The target was a polymerase nucleotidyl transferase domain-containing protein from Actinomycetes, possibly just one domain of it. The site was a largely helical surface with exposed aromatic and charged side chains, together with the neighbouring strands and loops.

Target sequence: MHEVVESKRHEVELLCRELSVRRLDVFGSAVGDAFDAESSDLDVLVEFGEAAGVDYFDHYFSLKEGLERIFGRSVDVVTVSSIKNPYFKKDVMRTREALYAA

The binder was a nanobody (VHH), starting from: QLQLQESGPGLVKPSETLSLTCTVSGGSVSDSAYYWSWIRQPPGKGLEWIGHINHRGLANYNPSLENRVTISVDTSKNQFSLKLSSVTAADTAVYYCARSDKLRPRRSLGAYRGQGTLVTVSS

Modelled complex:
Amino acid sequence: MHEVVESKRHEVELLCRELSVRRLDVFGSAVGDAFDAESSDLDVLVEFGEAAGVDYFDHYFSLKEGLERIFGRSVDVVTVSSIKNPYFKKDVMRTREALYAA
Amino acid sequence: QLQLQESGPGLVKPSETLSLTCTVSGGSVSDSAYYWSWIRQPPGKGLEWIGHINHRGLANYNPSLENRVTISVDTSKNQFSLKLSSVTAADTAVYYCARSDKLRPRRSLGAYRGQGTLVTVSS
Repeated sequence: MHEVVESKRHEVELLCRELSVRRLDVFGSAVGDAFDAESSDLDVLVEFGEAAGVDYFDHYFSLKEGLERIFGRSVDVVTVSSIKNPYFKKDVMRTREALYAA
Repeated sequence: QLQLQESGPGLVKPSETLSLTCTVSGGSVSDSAYYWSWIRQPPGKGLEWIGHINHRGLANYNPSLENRVTISVDTSKNQFSLKLSSVTAADTAVYYCARSDKLRPRRSLGAYRGQGTLVTVSS
């Protein structure tokens, strides 16, 4: 996991508790050698807890905006339940690294 | 000028699949700055966000609908689509496609939408 991401772990934990996140992982370039600290987008995989269900739209976008504020870059938030392509899902699960687990 | 146009059948029978296409002009569904979104408004009710898809084909769905909904993108036609399976009368609504800006996704969702298309679920 790139130092740019690891150095923000505490701030990510506070945000995730606020938004009822069960688990947050990074995947893609953030866990590989291709990550450019100045320009790379950040890919995250999220599982929300049940408490987020009523206001999912607001929780999802509050998480995205909060992570973008923390990392100073565009963040693509992917939910596990929305992944329908099984090959993509397997690759994400194989390469993910945890930032937060409740 | 960005234009979004919904198309598809206005009448769908119960238990069948609702299928809509949004044709994008004056912009590109491959643009990494945006989400391509579906929302709906049942008669006399507020707007309900269905889901969106990004330029890489990664979708995110409202959990109330996620087991019945698929959003897809066709870059060769500059279109994105909605399929909602197993429809009932509760799915009768005006359906809108929309573009949202990744930097202001909630605020921009209302500014860049199509005219809407009424889909009625009835036998």

All structures and outcomes here were predicted by computer, and none was measured in an experiment. Numbering runs sequentially along each chain rather than following an antibody scheme. Each round modified the best design so far, the incumbent, and was judged against it.

Round 1 changed tyrosine 61 to leucine in CDR2. The tyrosine lay against the target's Ser82 and Lys84, with a backbone hydrogen bond to Ser82. Predicted affinity was essentially unchanged, so the starting design stayed. Leucine only grazed the target's Tyr56, but the binder's Ala59 picked up a backbone bond to Ser82, which may have offset the loss.

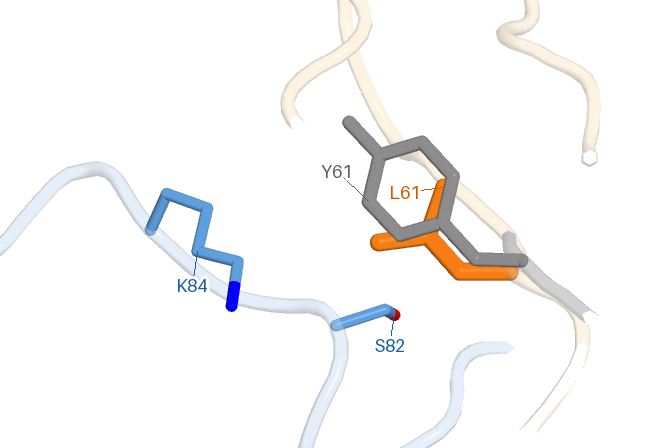
Tyrosine 61 to leucine beside target Ser82 and Lys84, with the old side chain gray, the new one orange and target residues blue. In every panel, a dashed line is a polar contact in that particular model; the discussion ignores those that don't recur across predictions.

Round 2 changed asparagine 60 to alanine, also in CDR2, where the asparagine touched the target's Tyr60 and hydrogen-bonded to its Thr79. This variant was predicted to bind better and became the incumbent. Alanine kept the Tyr60 contact, while the binder's Ala59 formed backbone hydrogen bonds to the main chain of target Thr79 and to Ser82. The smaller side chain probably let CDR2 settle against the target's strand, outweighing some lost contacts around target Lys84.

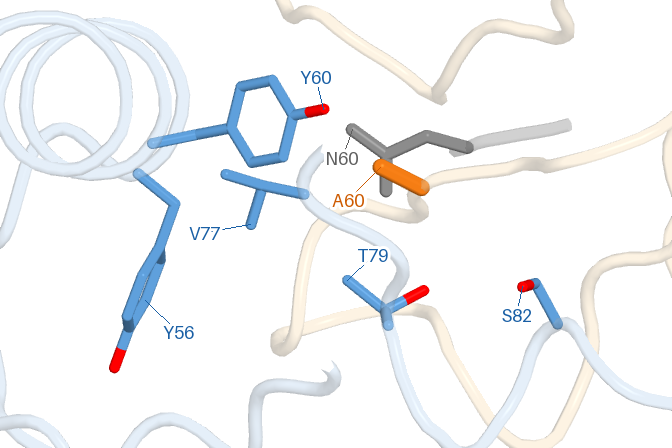
Asparagine 60 to alanine, with target Tyr56, Tyr60, Val77, Thr79 and Ser82.

Round 3 combined tyrosine 61 to glutamine with lysine 102 to arginine in CDR3. The tyrosine now rested on target Ser81 and Ser82 and bonded to Thr79 through its backbone, while the lysine only brushed target Lys64 and Asp76. Predicted affinity increased, and both substitutions were carried forward. Glutamine kept the tyrosine's contacts and added a hydrogen bond to Ser81. Arginine made salt bridges to target Asp41 and Asp76, a hydrogen bond to Ser74 and a backbone bond to Lys64. Its broad guanidinium group can engage more partners than lysine's amine, although the gain could not be assigned to either substitution alone.

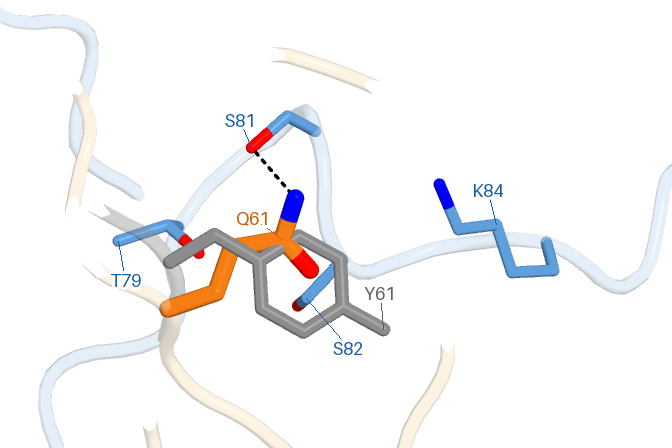
Tyrosine 61 to glutamine, with target Thr79, Ser81, Ser82 and Lys84.

Round 4 took histidine 52 to tyrosine. This CDR2 histidine sat against the target's Tyr60 and Phe61 and hydrogen-bonded to the former. The variant was predicted to bind far worse and was dropped. Tyrosine retained Phe61 and reached the backbone of target Val77, but lost Tyr60 altogether, suggesting that the longer ring fitted this spot poorly.

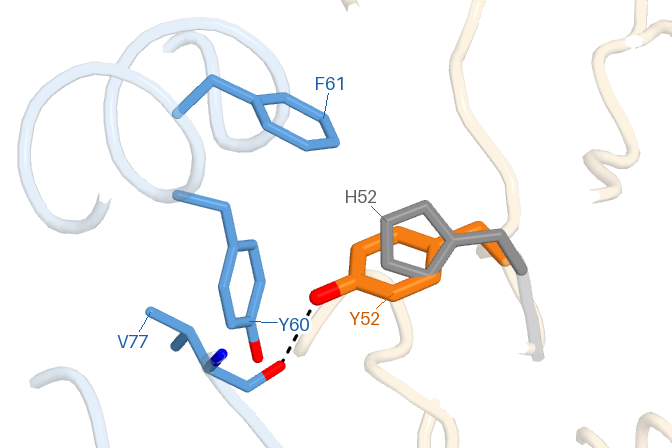
Histidine 52 to tyrosine, with target Tyr60, Phe61 and Val77.

Round 5 changed leucine 109 to glycine, at a CDR3 position that leaned on the target's Phe57. Predicted affinity decreased, so leucine stayed. Glycine made no lasting contact, and the binder's Trp49 also came away from target Phe61. Less hydrophobic burial and a floppier loop were both plausible causes.

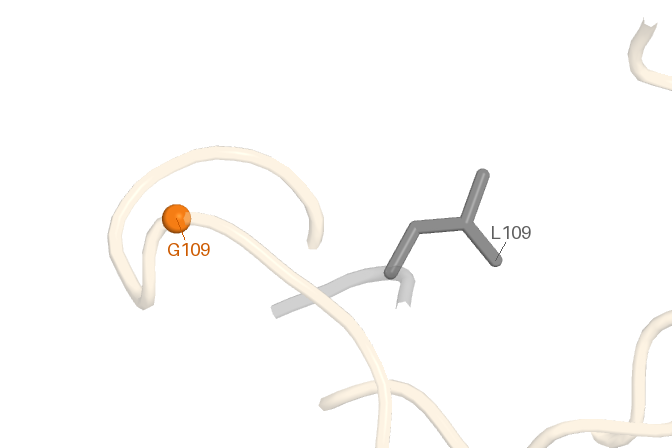
Leucine 109 to glycine, with the old binder overlaid on the new pose and no target residue near enough to draw.

Round 6 paired tyrosine 35 to arginine in CDR1 with arginine 106 to glutamate in CDR3. The tyrosine hydrogen-bonded to target Lys64 and Asp76. The arginine lay across target Phe57 and Phe61, formed salt bridges with Asp58 and Glu65, and hydrogen-bonded to Ser62. Predicted affinity fell sharply, and neither substitution was kept. The new Arg35 paired with Asp76 but sat near the positive Lys64, while Glu106 barely reached Phe57. Charge repulsion could have contributed at both positions.

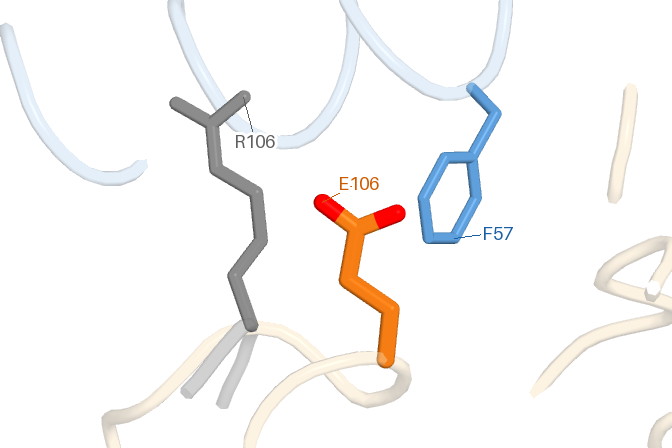
Arginine 106 to glutamate near target Phe57, with the old binder overlaid on the new pose.

Round 7 changed arginine 106 to histidine alone, at the same aromatic and acidic patch. It was predicted to bind worse, leaving the incumbent in place. Histidine found no stable partner on the target, probably because it is shorter and mostly uncharged.

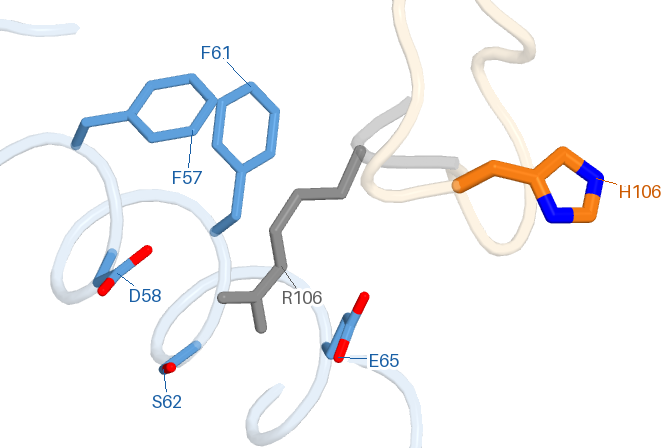
Arginine 106 to histidine, with target Phe57, Asp58, Phe61, Ser62 and Glu65.

Round 8 combined glutamine 61 to tyrosine with serine 100 to alanine in CDR3. The glutamine contacted target Thr79, Ser81 and Ser82, whereas the serine had no regular contact. Predicted affinity decreased, and the pair was set aside. Tyrosine lacked the hydrogen bond to Ser81, the binder's Val69 and Thr70 lost hold of target Lys84, and Ala100 stayed off the interface. That pointed toward glutamine being useful, though an effect of alanine on loop shape could not be excluded.

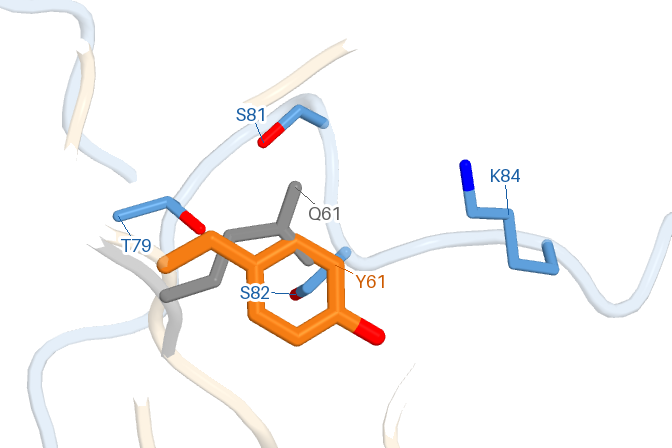
Glutamine 61 to tyrosine, with target Thr79, Ser81, Ser82 and Lys84.

In round 9 the substitution was alanine 60 to valine, where the alanine's methyl group met the target's Tyr60. A large drop in predicted affinity ruled it out. Valine still touched Tyr60, but the binder's Ala59 lost its backbone bonds to target Thr79 and Ser82, and its Leu58 left target Val78. As with asparagine, a side chain larger than alanine's seemed to hold CDR2 away from the strand.

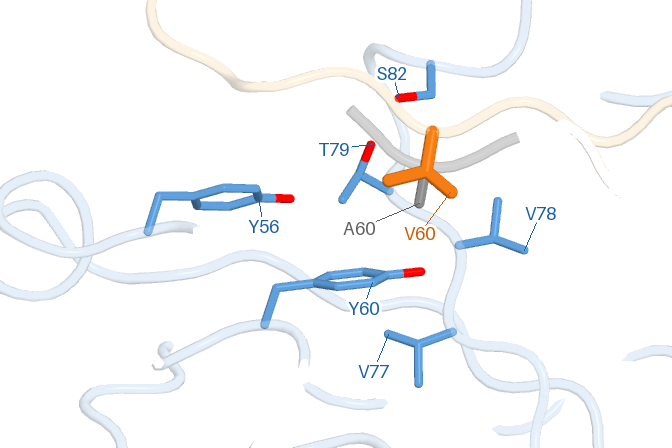
Alanine 60 to valine, with target residues including Tyr60, Val78, Thr79 and Ser82.

Round 10 changed alanine 33 to arginine, at a CDR1 position with no persistent target contact. The variant was predicted to bind about as well, and alanine was retained. Arginine found no partner either, which likely explained why its size and charge were tolerated.

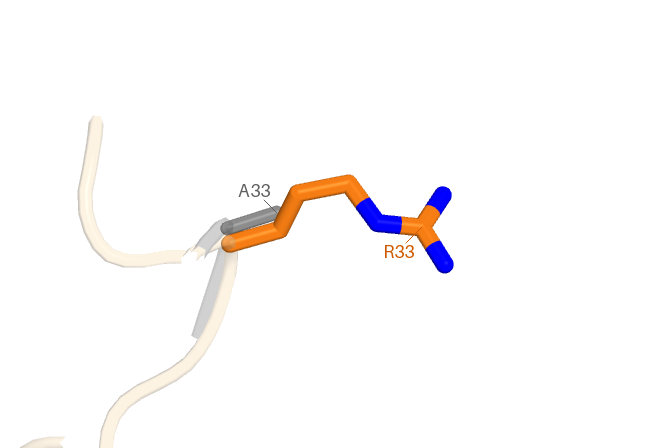
Alanine 33 to arginine, with no target residue close enough to show.

Round 11 took arginine 106 to methionine, replacing the side chain that spanned target Phe57, Asp58, Phe61, Ser62 and Glu65. Predicted affinity decreased, so arginine remained. Methionine preserved the contacts with both phenylalanines but had no salt bridges or hydrogen bond. Hydrophobic contact alone was apparently not enough to match arginine.

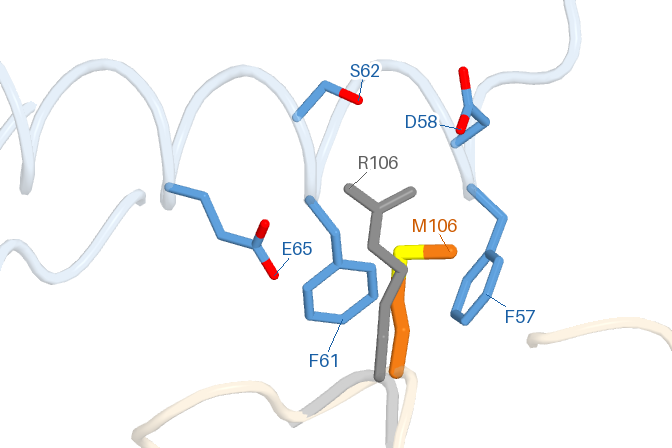
Arginine 106 to methionine, with target Phe57, Asp58, Phe61, Ser62 and Glu65.

Round 12 joined tyrosine 35 to tryptophan with arginine 102 to leucine. Both old residues engaged target Lys64 and Asp76, and the arginine also reached Asp41 and Ser74. The pair was predicted to bind much worse and was discarded. Tryptophan merely rested against Asp76 and leucine against Lys64. Trading polar bonds for nonpolar bulk on a charged surface was the likely cost, though each substitution's share was unknown.

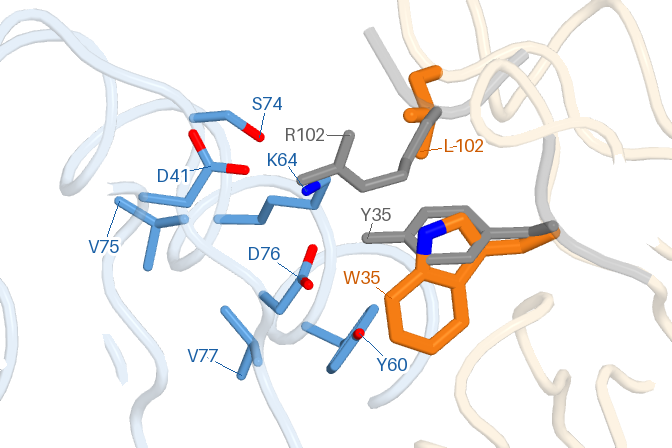
Arginine 102 to leucine and tyrosine 35 to tryptophan, with target residues including Asp41, Lys64, Ser74 and Asp76.

Round 13 changed only arginine 102 to tryptophan, at the position bridging target Asp41 and Asp76. Predicted affinity decreased steeply, and the incumbent stood. Tryptophan lay against target Lys64 with none of the arginine's polar bonds, and the binder's Trp49 shifted from target Tyr60 and Phe61 to Tyr56. A bulky neutral ring presumably could not satisfy the aspartates and disturbed the wider fit.

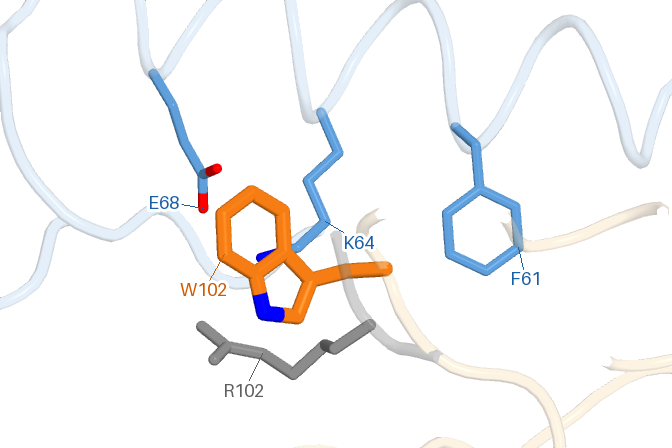
Arginine 102 to tryptophan near target Phe61, Lys64 and Glu68, with the old binder overlaid on the new pose.

Round 14 combined tyrosine 35 to leucine with arginine 104 to serine in CDR3. The tyrosine hydrogen-bonded to target Lys64 and Asp76, while this arginine had no consistent contact. Predicted affinity hardly moved, and the pair was not adopted. Neither new residue engaged the target. The tyrosine's bonds therefore looked dispensable, hinting that positions 106 and 102 had mattered more in rounds 6 and 12.

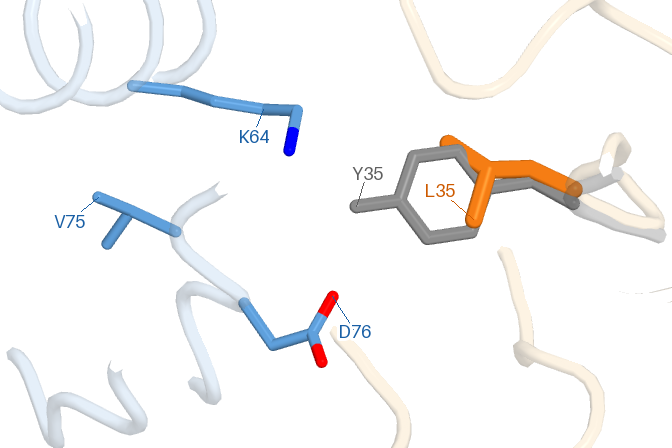
Tyrosine 35 to leucine, with target Lys64, Val75 and Asp76.

Round 15 changed alanine 59 to asparagine in CDR2, where the alanine's backbone bonded to target Thr79 and Ser82. The variant was predicted to bind worse and was not kept. Asparagine held the Ser82 bond and nestled against that residue, but the main-chain pairing with Thr79 disappeared. This again suggested that the pairing was important.

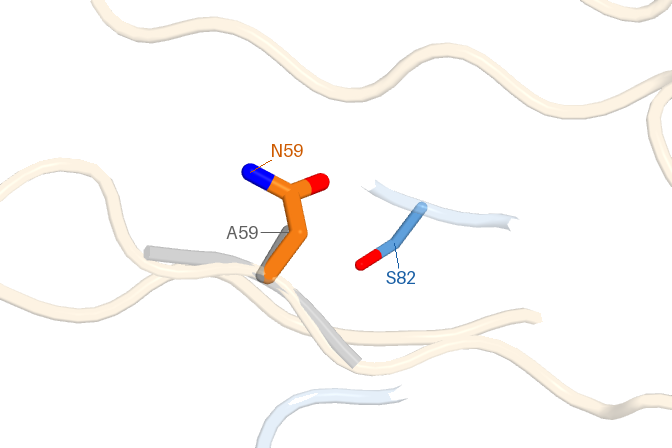
Alanine 59 to asparagine beside target Ser82.

Round 16 took histidine 52 to aspartate, replacing the ring that touched target Tyr60 and Phe61. Predicted affinity went down, so histidine stayed. Aspartate still touched and hydrogen-bonded to Tyr60 but lost Phe61, and the binder's Gln61 let go of target Ser81. Together with round 4, this suggested that histidine suited the position by engaging both aromatic residues at once.

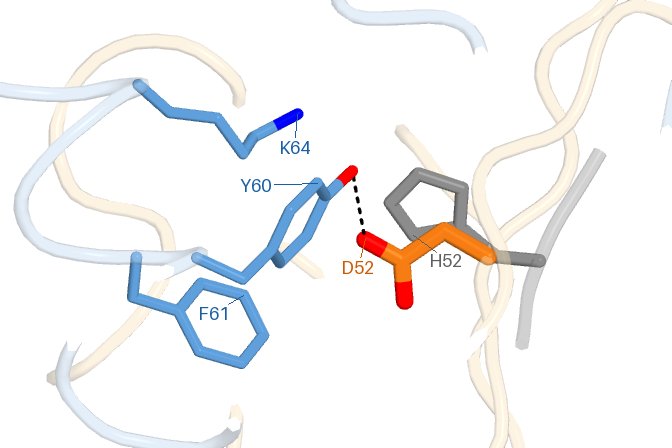
Histidine 52 to aspartate, with target Tyr60, Phe61 and Lys64.

Round 17 changed proline 105 to alanine in CDR3, where the proline contacted target Phe61 and Lys64. This design was predicted to bind better and took over as the incumbent. Alanine kept only Phe61, so the contacts did not explain the gain. Releasing proline's backbone constraint may have let the loop sit more comfortably.

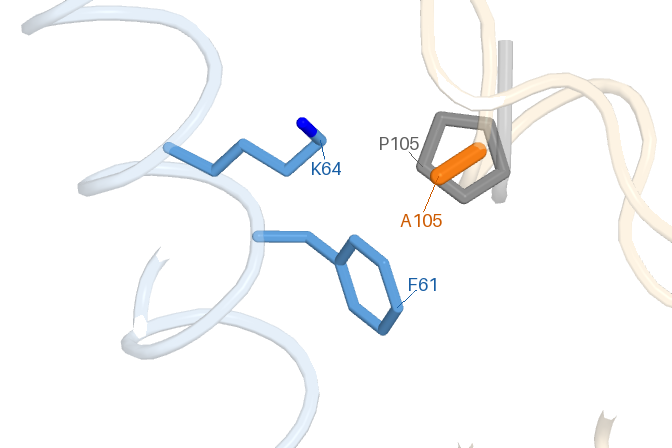
Proline 105 to alanine, with target Phe61 and Lys64.

Round 18 changed arginine 106 to threonine. In the new incumbent, the arginine still covered target Phe57 and Phe61 and bonded to Asp58, Ser62 and Glu65. Predicted affinity decreased, and the substitution was rejected. Threonine only skimmed Glu65, probably being too short to span the patch. The binder's Arg107 picked up Asp58 and Phe61, but apparently could not make up the difference.

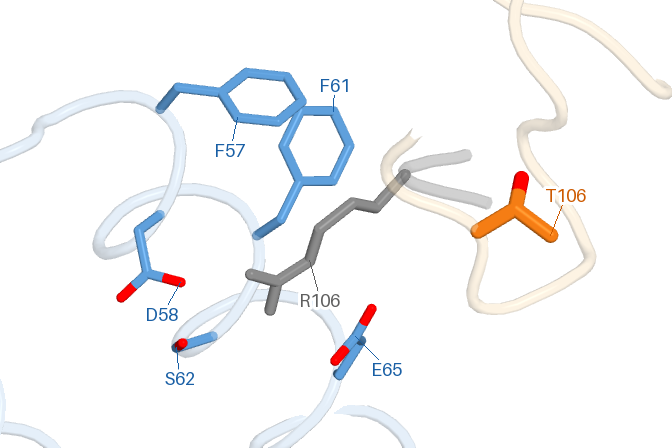
Arginine 106 to threonine, with target Phe57, Asp58, Phe61, Ser62 and Glu65.

The best design overall was the one from round 17, carrying asparagine 60 to alanine, tyrosine 61 to glutamine, lysine 102 to arginine and proline 105 to alanine. It was predicted to bind far better than the start, and its interface was modelled with confidence.

Final sequence: QLQLQESGPGLVKPSETLSLTCTVSGGSVSDSAYYWSWIRQPPGKGLEWIGHINHRGLAAQNPSLENRVTISVDTSKNQFSLKLSSVTAADTAVYYCARSDRLRARRSLGAYRGQGTLVTVSS

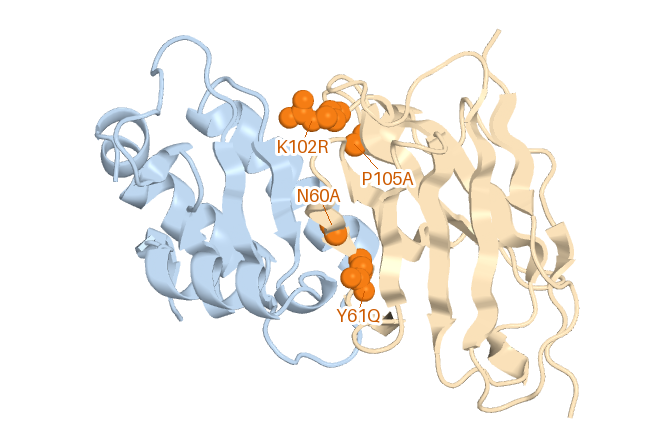
The whole final complex, with the target pale blue, the binder pale orange and the side chains that differ from the start as orange spheres.

For this target, the predictions favored arginine at binder positions 102 and 106. The first engaged the target's Asp41 and Asp76, and the second crossed its Phe57 and Phe61 to reach Asp58 and Glu65. They also favored keeping the target's aromatic patch covered, with histidine at binder position 52 and leucine at 109 alongside the framework's Trp49, which was never varied. In CDR2, alanines at 59 and 60 went with backbone pairing to target Thr79, and glutamine seemed preferable at 61, on less direct evidence. Alanine was preferred to proline at binder position 105, while 33, 35 and 104 appeared to tolerate some change. The things to avoid, by these predictions, were larger side chains at 59 and 60, a residue at 52 that reached only one of its aromatic partners, glycine at 109, and neutral or acidic replacements for either key arginine.